User: What surface of the target does this minibinder cover?

Expert: It covers a patch of helices and loops on a DUF3800 domain-containing protein from a Chloroflexota bacterium, where aromatic side chains lie among charged ones. All structures and outcomes here are model predictions, with nothing measured in an experiment.

User: These are the sequences.

Target: MKVLYVDWSGDPGFKFRRASSRYLTVACITSLMPLSDILNSIRDRYGLGKQFYFHFADSSRFLKPRFFEELAQVNLRGIVLRVNKQRLTPEFRNMRGNELIGYFVSESIIRLPDGLIEKHVLLFDGSRKETSITRAVRIAVSAKLRSTDKPHLRQVAPRPAREEDGLQVADMLAGAAASEHLSDNVLLGCLQGKVHLFDYSEEKQNRPG

Starting binder: MEEVKRDFREAIEELVEEGADEEDATEREKEQGRAILEFYRRRKRTRGMSIDEVAEEVVEYQRNASDGRAFFESLKRA

In silico complex, binder last:
Amino acid sequence: MKVLYVDWSGDPGFKFRRASSRYLTVACITSLMPLSDILNSIRDRYGLGKQFYFHFADSSRFLKPRFFEELAQVNLRGIVLRVNKQRLTPEFRNMRGNELIGYFVSESIIRLPDGLIEKHVLLFDGSRKETSITRAVRIAVSAKLRSTDKPHLRQVAPRPAREEDGLQVADMLAGAAASEHLSDNVLLGCLQGKVHLFDYSEEKQNRPG
Amino acid sequence: MEEVKRDFREAIEELVEEGADEEDATEREKEQGRAILEFYRRRKRTRGMSIDEVAEEVVEYQRNASDGRAFFESLKRA
Repeated sequence: MKVLYVDWSGDPGFKFRRASSRYLTVACITSLMPLSDILNSIRDRYGLGKQFYFHFADSSRFLKPRFFEELAQVNLRGIVLRVNKQRLTPEFRNMRGNELIGYFVSESIIRLPDGLIEKHVLLFDGSRKETSITRAVRIAVSAKLRSTDKPHLRQVAPRPAREEDGLQVADMLAGAAASEHLSDNVLLGCLQGKVHLFDYSEEKQNRPG
Repeated sequence: MEEVKRDFREAIEELVEEGADEEDATEREKEQGRAILEFYRRRKRTRGMSIDEVAEEVVEYQRNASDGRAFFESLKRA
């Protein structure tokens, strides 16, 4: 089964003086090998419990670079879309939070090669009881794929990230991209040629290459 | 495991020398550093532990934690 793991970092708010993040980032990744194999190796090697949950914001400054160095050995593919919310047009400020997230997930998906979309199951971190975010993601992604003549996903579904190591990988990538600290941003350099970082811009949406 | 113990030994040495509130650290990293530094100071004061001995304890707290947040919270309470 082909799985595309999606997570985002940052909040959908525009109250920058009240702790709203500057960035909203979306990571979309897939792998030919089971990501549980690499995460279990990391847990063993670095003295973590067998069920240790990876979350970027809670990770120590020592764990972060080791995590990304280990990922560099995996045939990982995907993208990270980074959105500077301060540069968005005012119309985005009127969107509900779930709609904003769904929109940028959809913008992230269309930046993938068709082969990483077609027949993939999109998994994202969520509870099956959180129907509003799931609906927002499903609607936005379906509409974007149709309007841009992209292949169909097989399914879009929430999964508990504690049960899906691939979602923990997506969390780590999105978190690194969202950080305002250079030491965190350079971590993505370990994945050069595998995972591509895009900076979102409405003025540059149709620019080549 | 020896690499992880070395990482924490070096972290404690740096924290003792420079403090936890470096301007270039994130707020979360400052909180993490304070948790480690205060844990070390308590163990030194109450049990006379060396940095190496504290680093060994810190590794065990990490081993038993379900995630990074739980790890640092356990150090704060120890």

With that binder as the baseline, what do the replacements T26S and F72L do?

Expert: The binder's T26, in a loop, rests against the target's H181, and F72, in helix 4, against target S60. The design is a comparable predicted binder, so the baseline stays. S26 only grazes H181 and L72 has no lasting contact, suggesting that neither original contact is essential.

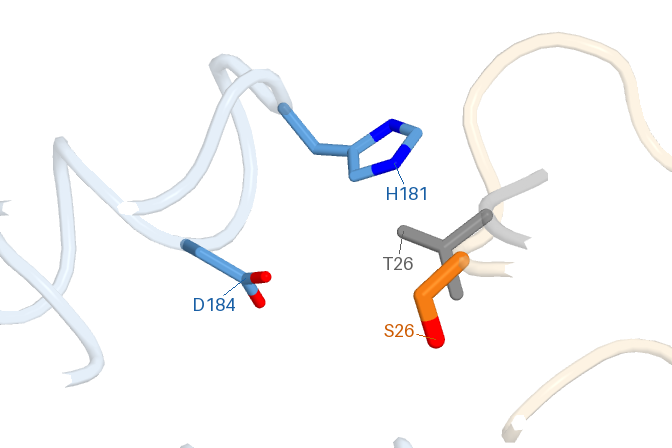
T26S near target H181 and D184, with the old side chain gray, the new one orange and target residues blue. Throughout, dashed lines are the polar contacts of just the one model drawn; some don't hold up in repeat predictions, and the text doesn't count them.

User: What about E14R with E27P?

Expert: E14, in helix 1, forms a salt bridge with target R61, while E27, in helix 2, has no stable contact. This is a better predicted binder and becomes the baseline. R14 puts a positive charge near R61, which hardly explains the gain. P27 brushes target H181, and binder E3 gains a salt bridge to target R45. Proline may steady the start of helix 2, but neither replacement can be credited alone.

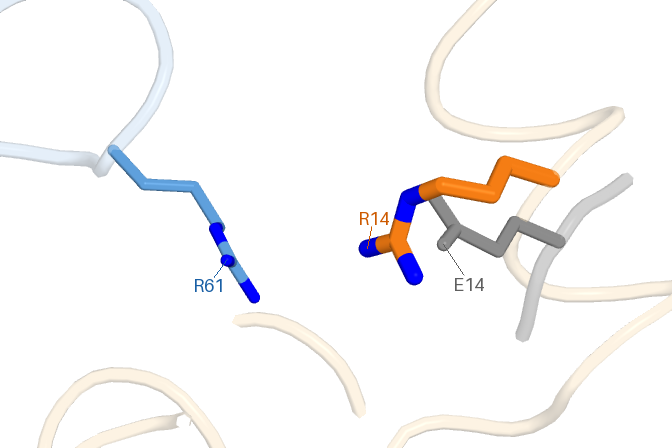
E14R beside target R61.

User: And E29R with G68K?

Expert: E29, in helix 2, lies against the target's R61 and pairs with its K64, near its D184. G68, in helix 4, skims target F52, Y53 and D58. The result is a much poorer predicted binder and is dropped. It has no reliable placement on the target. Arginine may be repelled by R61 and K64, or lysine may not fit where glycine sat.

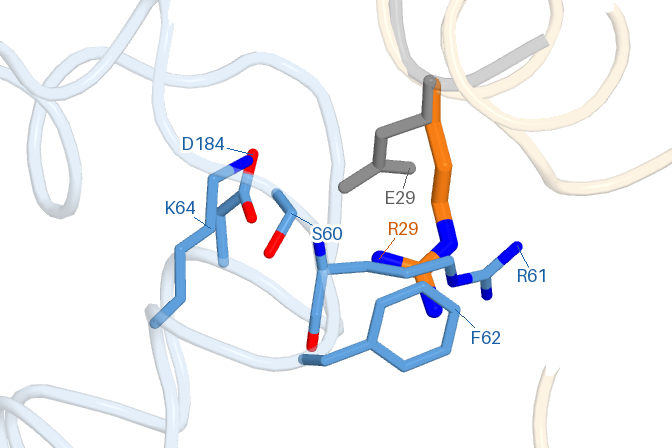
E29R overlaid on the earlier pose, with target S60, R61, F62, K64 and D184.

User: How do V4Q and F72H fare?

Expert: V4, in helix 1, nestles against target Y46, and F72 touches target S60. Together they give a far poorer predicted binder, which is set aside. No dependable pose emerges. Both replacements make a hydrophobic position more polar, which could disturb the interface or the binder's own fold.

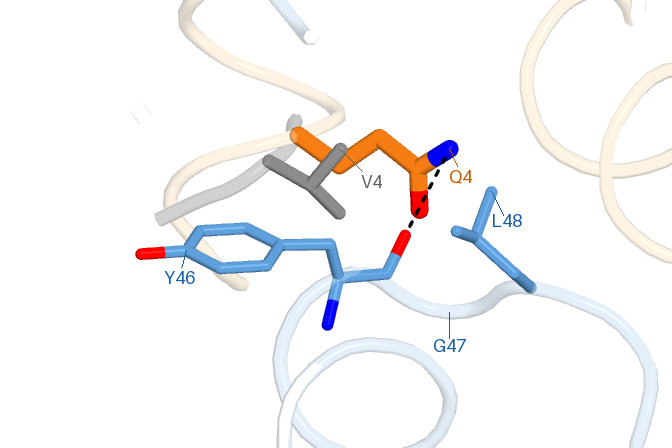
V4Q with target Y46, G47 and L48.

User: What does D7L do?

Expert: D7, in helix 1, makes a salt bridge with target R66. Leucine gives a better predicted binder, which takes over as the baseline. L7 lies against target Y46 and R66. Covering an aromatic ring and arginine's hydrocarbon stem is probably worth more here than an exposed charge pair.

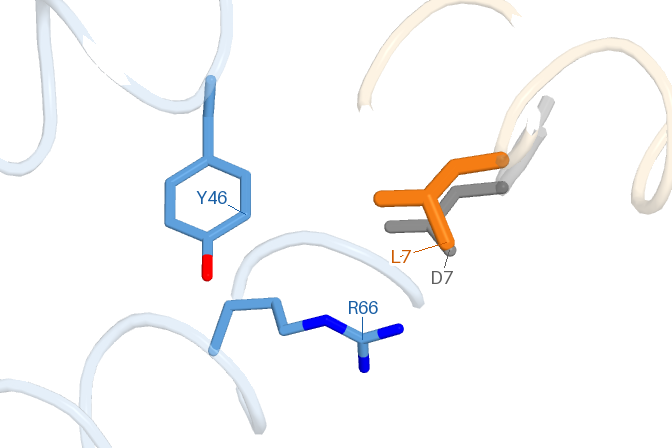
D7L with target Y46 and R66.

User: What happens with P27F and Q62N?

Expert: P27 now rests on target H181. Q62, in helix 3, hydrogen-bonds to the backbone of target Y46 and leans on target L48. This design is a much poorer predicted binder, and the baseline holds. F27 finds no stable contact, and N62 barely reaches the target's Y46 to G49 stretch. Asparagine may be too short, though losing proline could also matter.

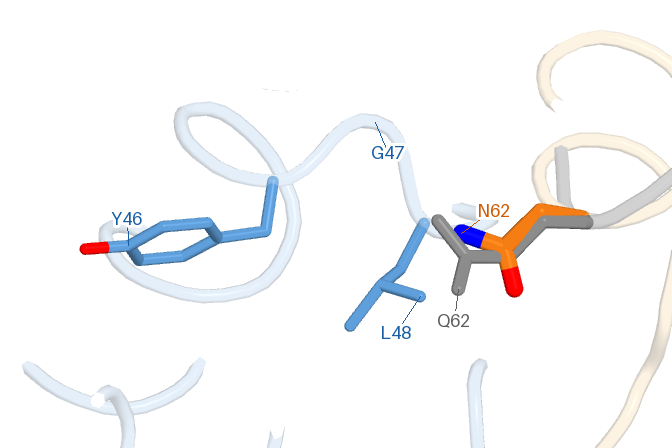
Q62N with target Y46, G47 and L48.

User: And S66I with D67Y?

Expert: Both sit in the loop before helix 4. S66 makes a backbone-to-backbone hydrogen bond with target Y53. D67 lies against Y53, near target D58, and pairs with target R162. The pair yields a far poorer predicted binder and is discarded. Its position on the target is uncertain. Tyrosine cannot form the salt bridge, and either larger side chain might distort the loop.

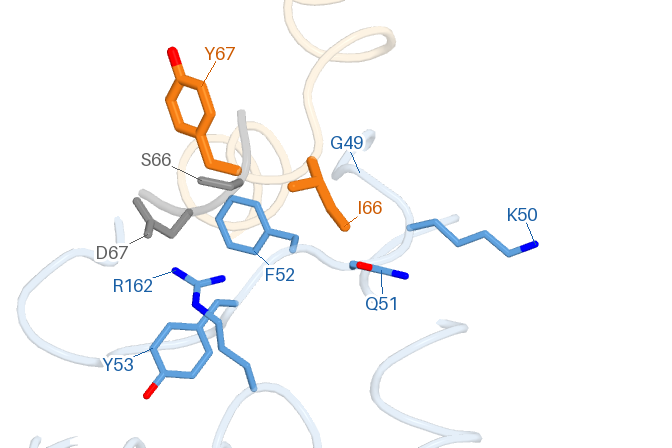
D67Y and S66I overlaid on the earlier pose, with target G49, K50, Q51, F52, Y53 and R162.

User: What about I36M?

Expert: I36, in helix 2, just grazes target F62. The design is an equally good predicted binder and is not adopted. M36 makes no lasting target contact, so this position seems peripheral to the interface.

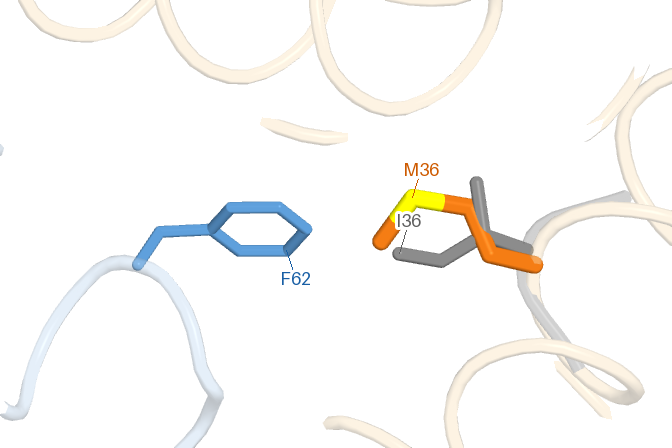
I36M near target F62.

User: How about E22Q with K30Q?

Expert: E22, in the loop after helix 1, forms a salt bridge with target R61, while K30, in helix 2, has no regular target partner. Out comes a better predicted binder, the new baseline. Q22 hydrogen-bonds to R61, and binder D24 gains a salt bridge and a backbone hydrogen bond to that arginine. Q30 stays clear of the target. The loop may now hold R61 more snugly, though either replacement could be responsible.

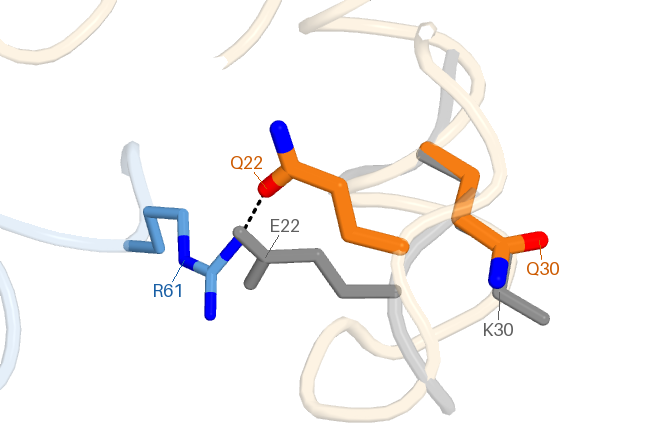
E22Q and K30Q with target R61.

User: What do Q62E and S66V do?

Expert: Q62 bonds to the backbone of target Y46 and touches target L48, while S66 bonds to the backbone of target Y53. They make a much poorer predicted binder, so neither is kept. V66 preserves its backbone bond and E62 still touches L48, but the bond to Y46 disappears. Glutamate cannot donate a hydrogen bond as glutamine does, a plausible cause, although branched valine might also strain the loop.

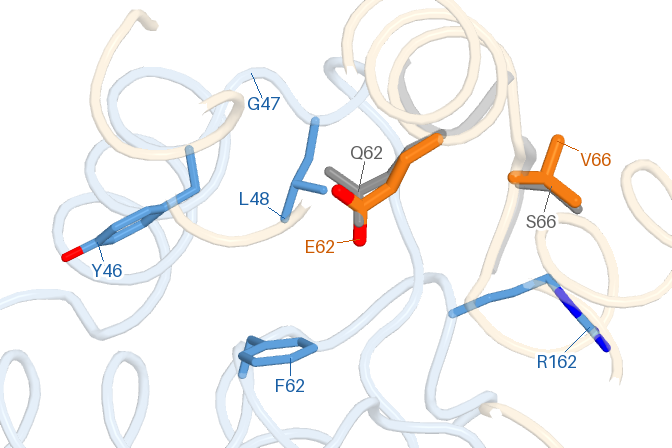
S66V and Q62E with target Y46, G47, L48, F62 and R162.

User: And V4I with D67E?

Expert: V4 sits against target Y46, and D67 contacts target Y53 and R162. Although each side chain grows by just one carbon, the design is a far poorer predicted binder and is dropped. No trustworthy pose is found. At least one of these sites seems to need a close fit.

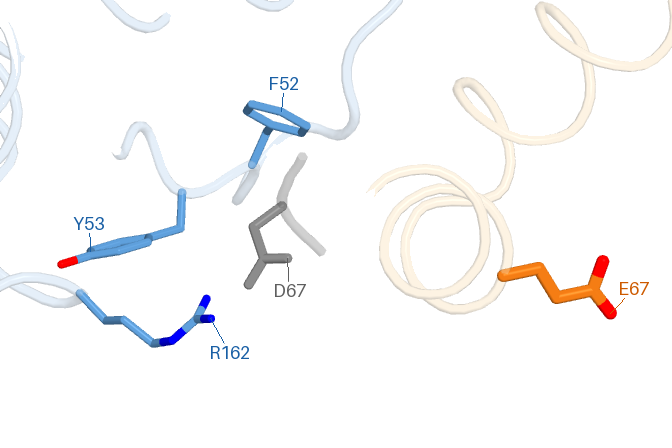
D67E overlaid on the earlier pose, with target F52, Y53 and R162.

User: What about R28K with E38A?

Expert: Both are in helix 2. R28 hydrogen-bonds to the backbone of target A57 and pairs with target D58, while E38 has no steady partner on the target. This is a similar predicted binder, leaving the baseline unchanged. K28 only brushes A57 and D58, and A38 stays out of contact, so arginine's bonds appear dispensable.

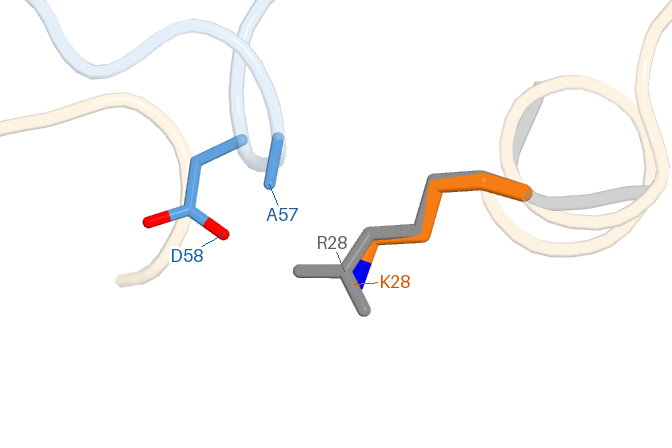
R28K with target A57 and D58.

User: How do M1F and Q32Y fare?

Expert: M1, at the binder's tip, has no stable contact in this baseline. Q32, in helix 2, skims the target from A57 to R61. A much poorer predicted binder results, and it is set aside. It lacks a convincing pose. Tyrosine may crowd that stretch, but an effect of F1 cannot be excluded.

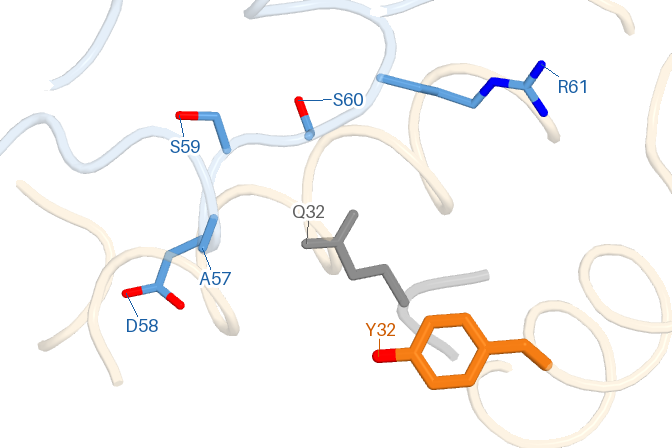
Q32Y overlaid on the earlier pose, with target A57, D58, S59, S60 and R61.

User: And A25R with E29R?

Expert: A25, in the loop before helix 2, grazes target R61, and E29 lies on R61 while pairing with target K64. The design is a far poorer predicted binder and is not kept. R25 brushes target H181. R29 bonds to target S183 and D184 but sits near the positive R61 and K64, and binder Q22 and D24 lose their hydrogen bonds to R61. Repulsion would fit both designs containing E29R, though neither isolates it.

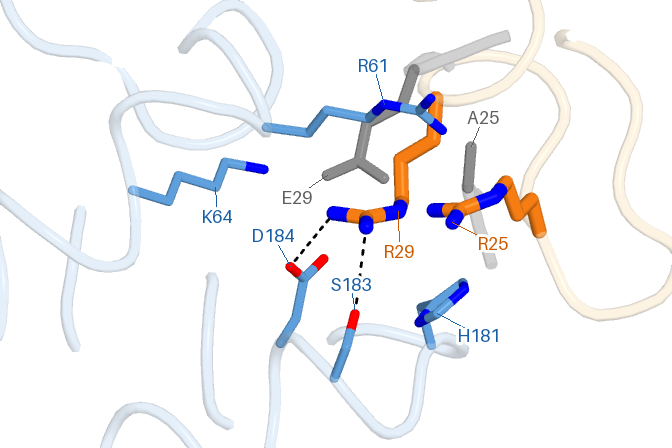
E29R and A25R with target R61, K64, H181, S183 and D184.

User: What do L7D and T26S do?

Expert: L7 lies along target R66, and T26 against target H181. This one is a poorer predicted binder, so the baseline stands. D7 regains its salt bridge with R66, and S26 still touches H181. Since D7L helps on its own and T26S appears in an earlier neutral pair, losing leucine is the likelier cause.

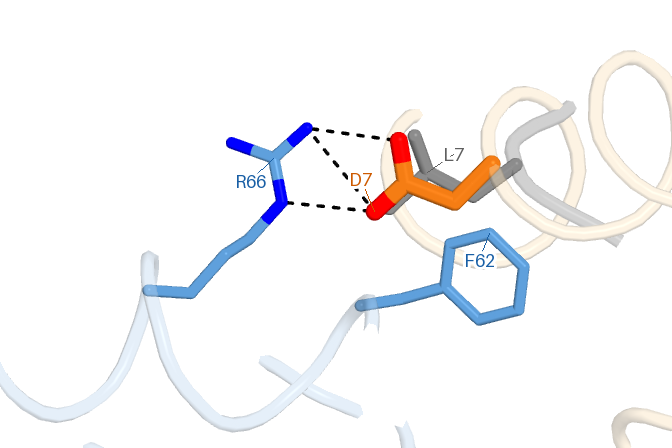
L7D with target F62 and R66.

User: Which design is best overall?

Expert: The baseline carrying D7L, E14R, E22Q, E27P and K30Q is a far better predicted binder than the start, with a confidently modelled interface.

Final binder: MEEVKRLFREAIERLVEEGADQEDATPREQEQGRAILEFYRRRKRTRGMSIDEVAEEVVEYQRNASDGRAFFESLKRA

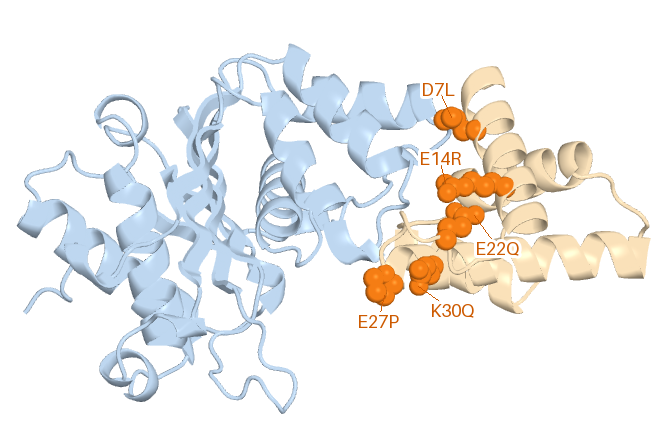
The final complex, with the target pale blue, the binder pale orange and side chains that differ from the start as orange spheres.

User: What does this target want from a binder?

Expert: The predictions favor hydrophobic side chains on helix 1, with V4 on target Y46, F8 on target F62 and, best supported, leucine rather than aspartate at position 7 against target R66. Around target R61 and K64, they favor polar or acidic partners: binder Q22, D24 and E29. They also favor keeping Q62 to reach the backbone of target Y46, and the compact S66 and D67 beside target Y53 and R162.

Binder positions 26, 28, 36 and 38 appear more forgiving. The predictions disfavor arginine at 29, bulk at 32 or 66 to 68, and even modest changes at 4 or 62, although these warnings all come from paired replacements.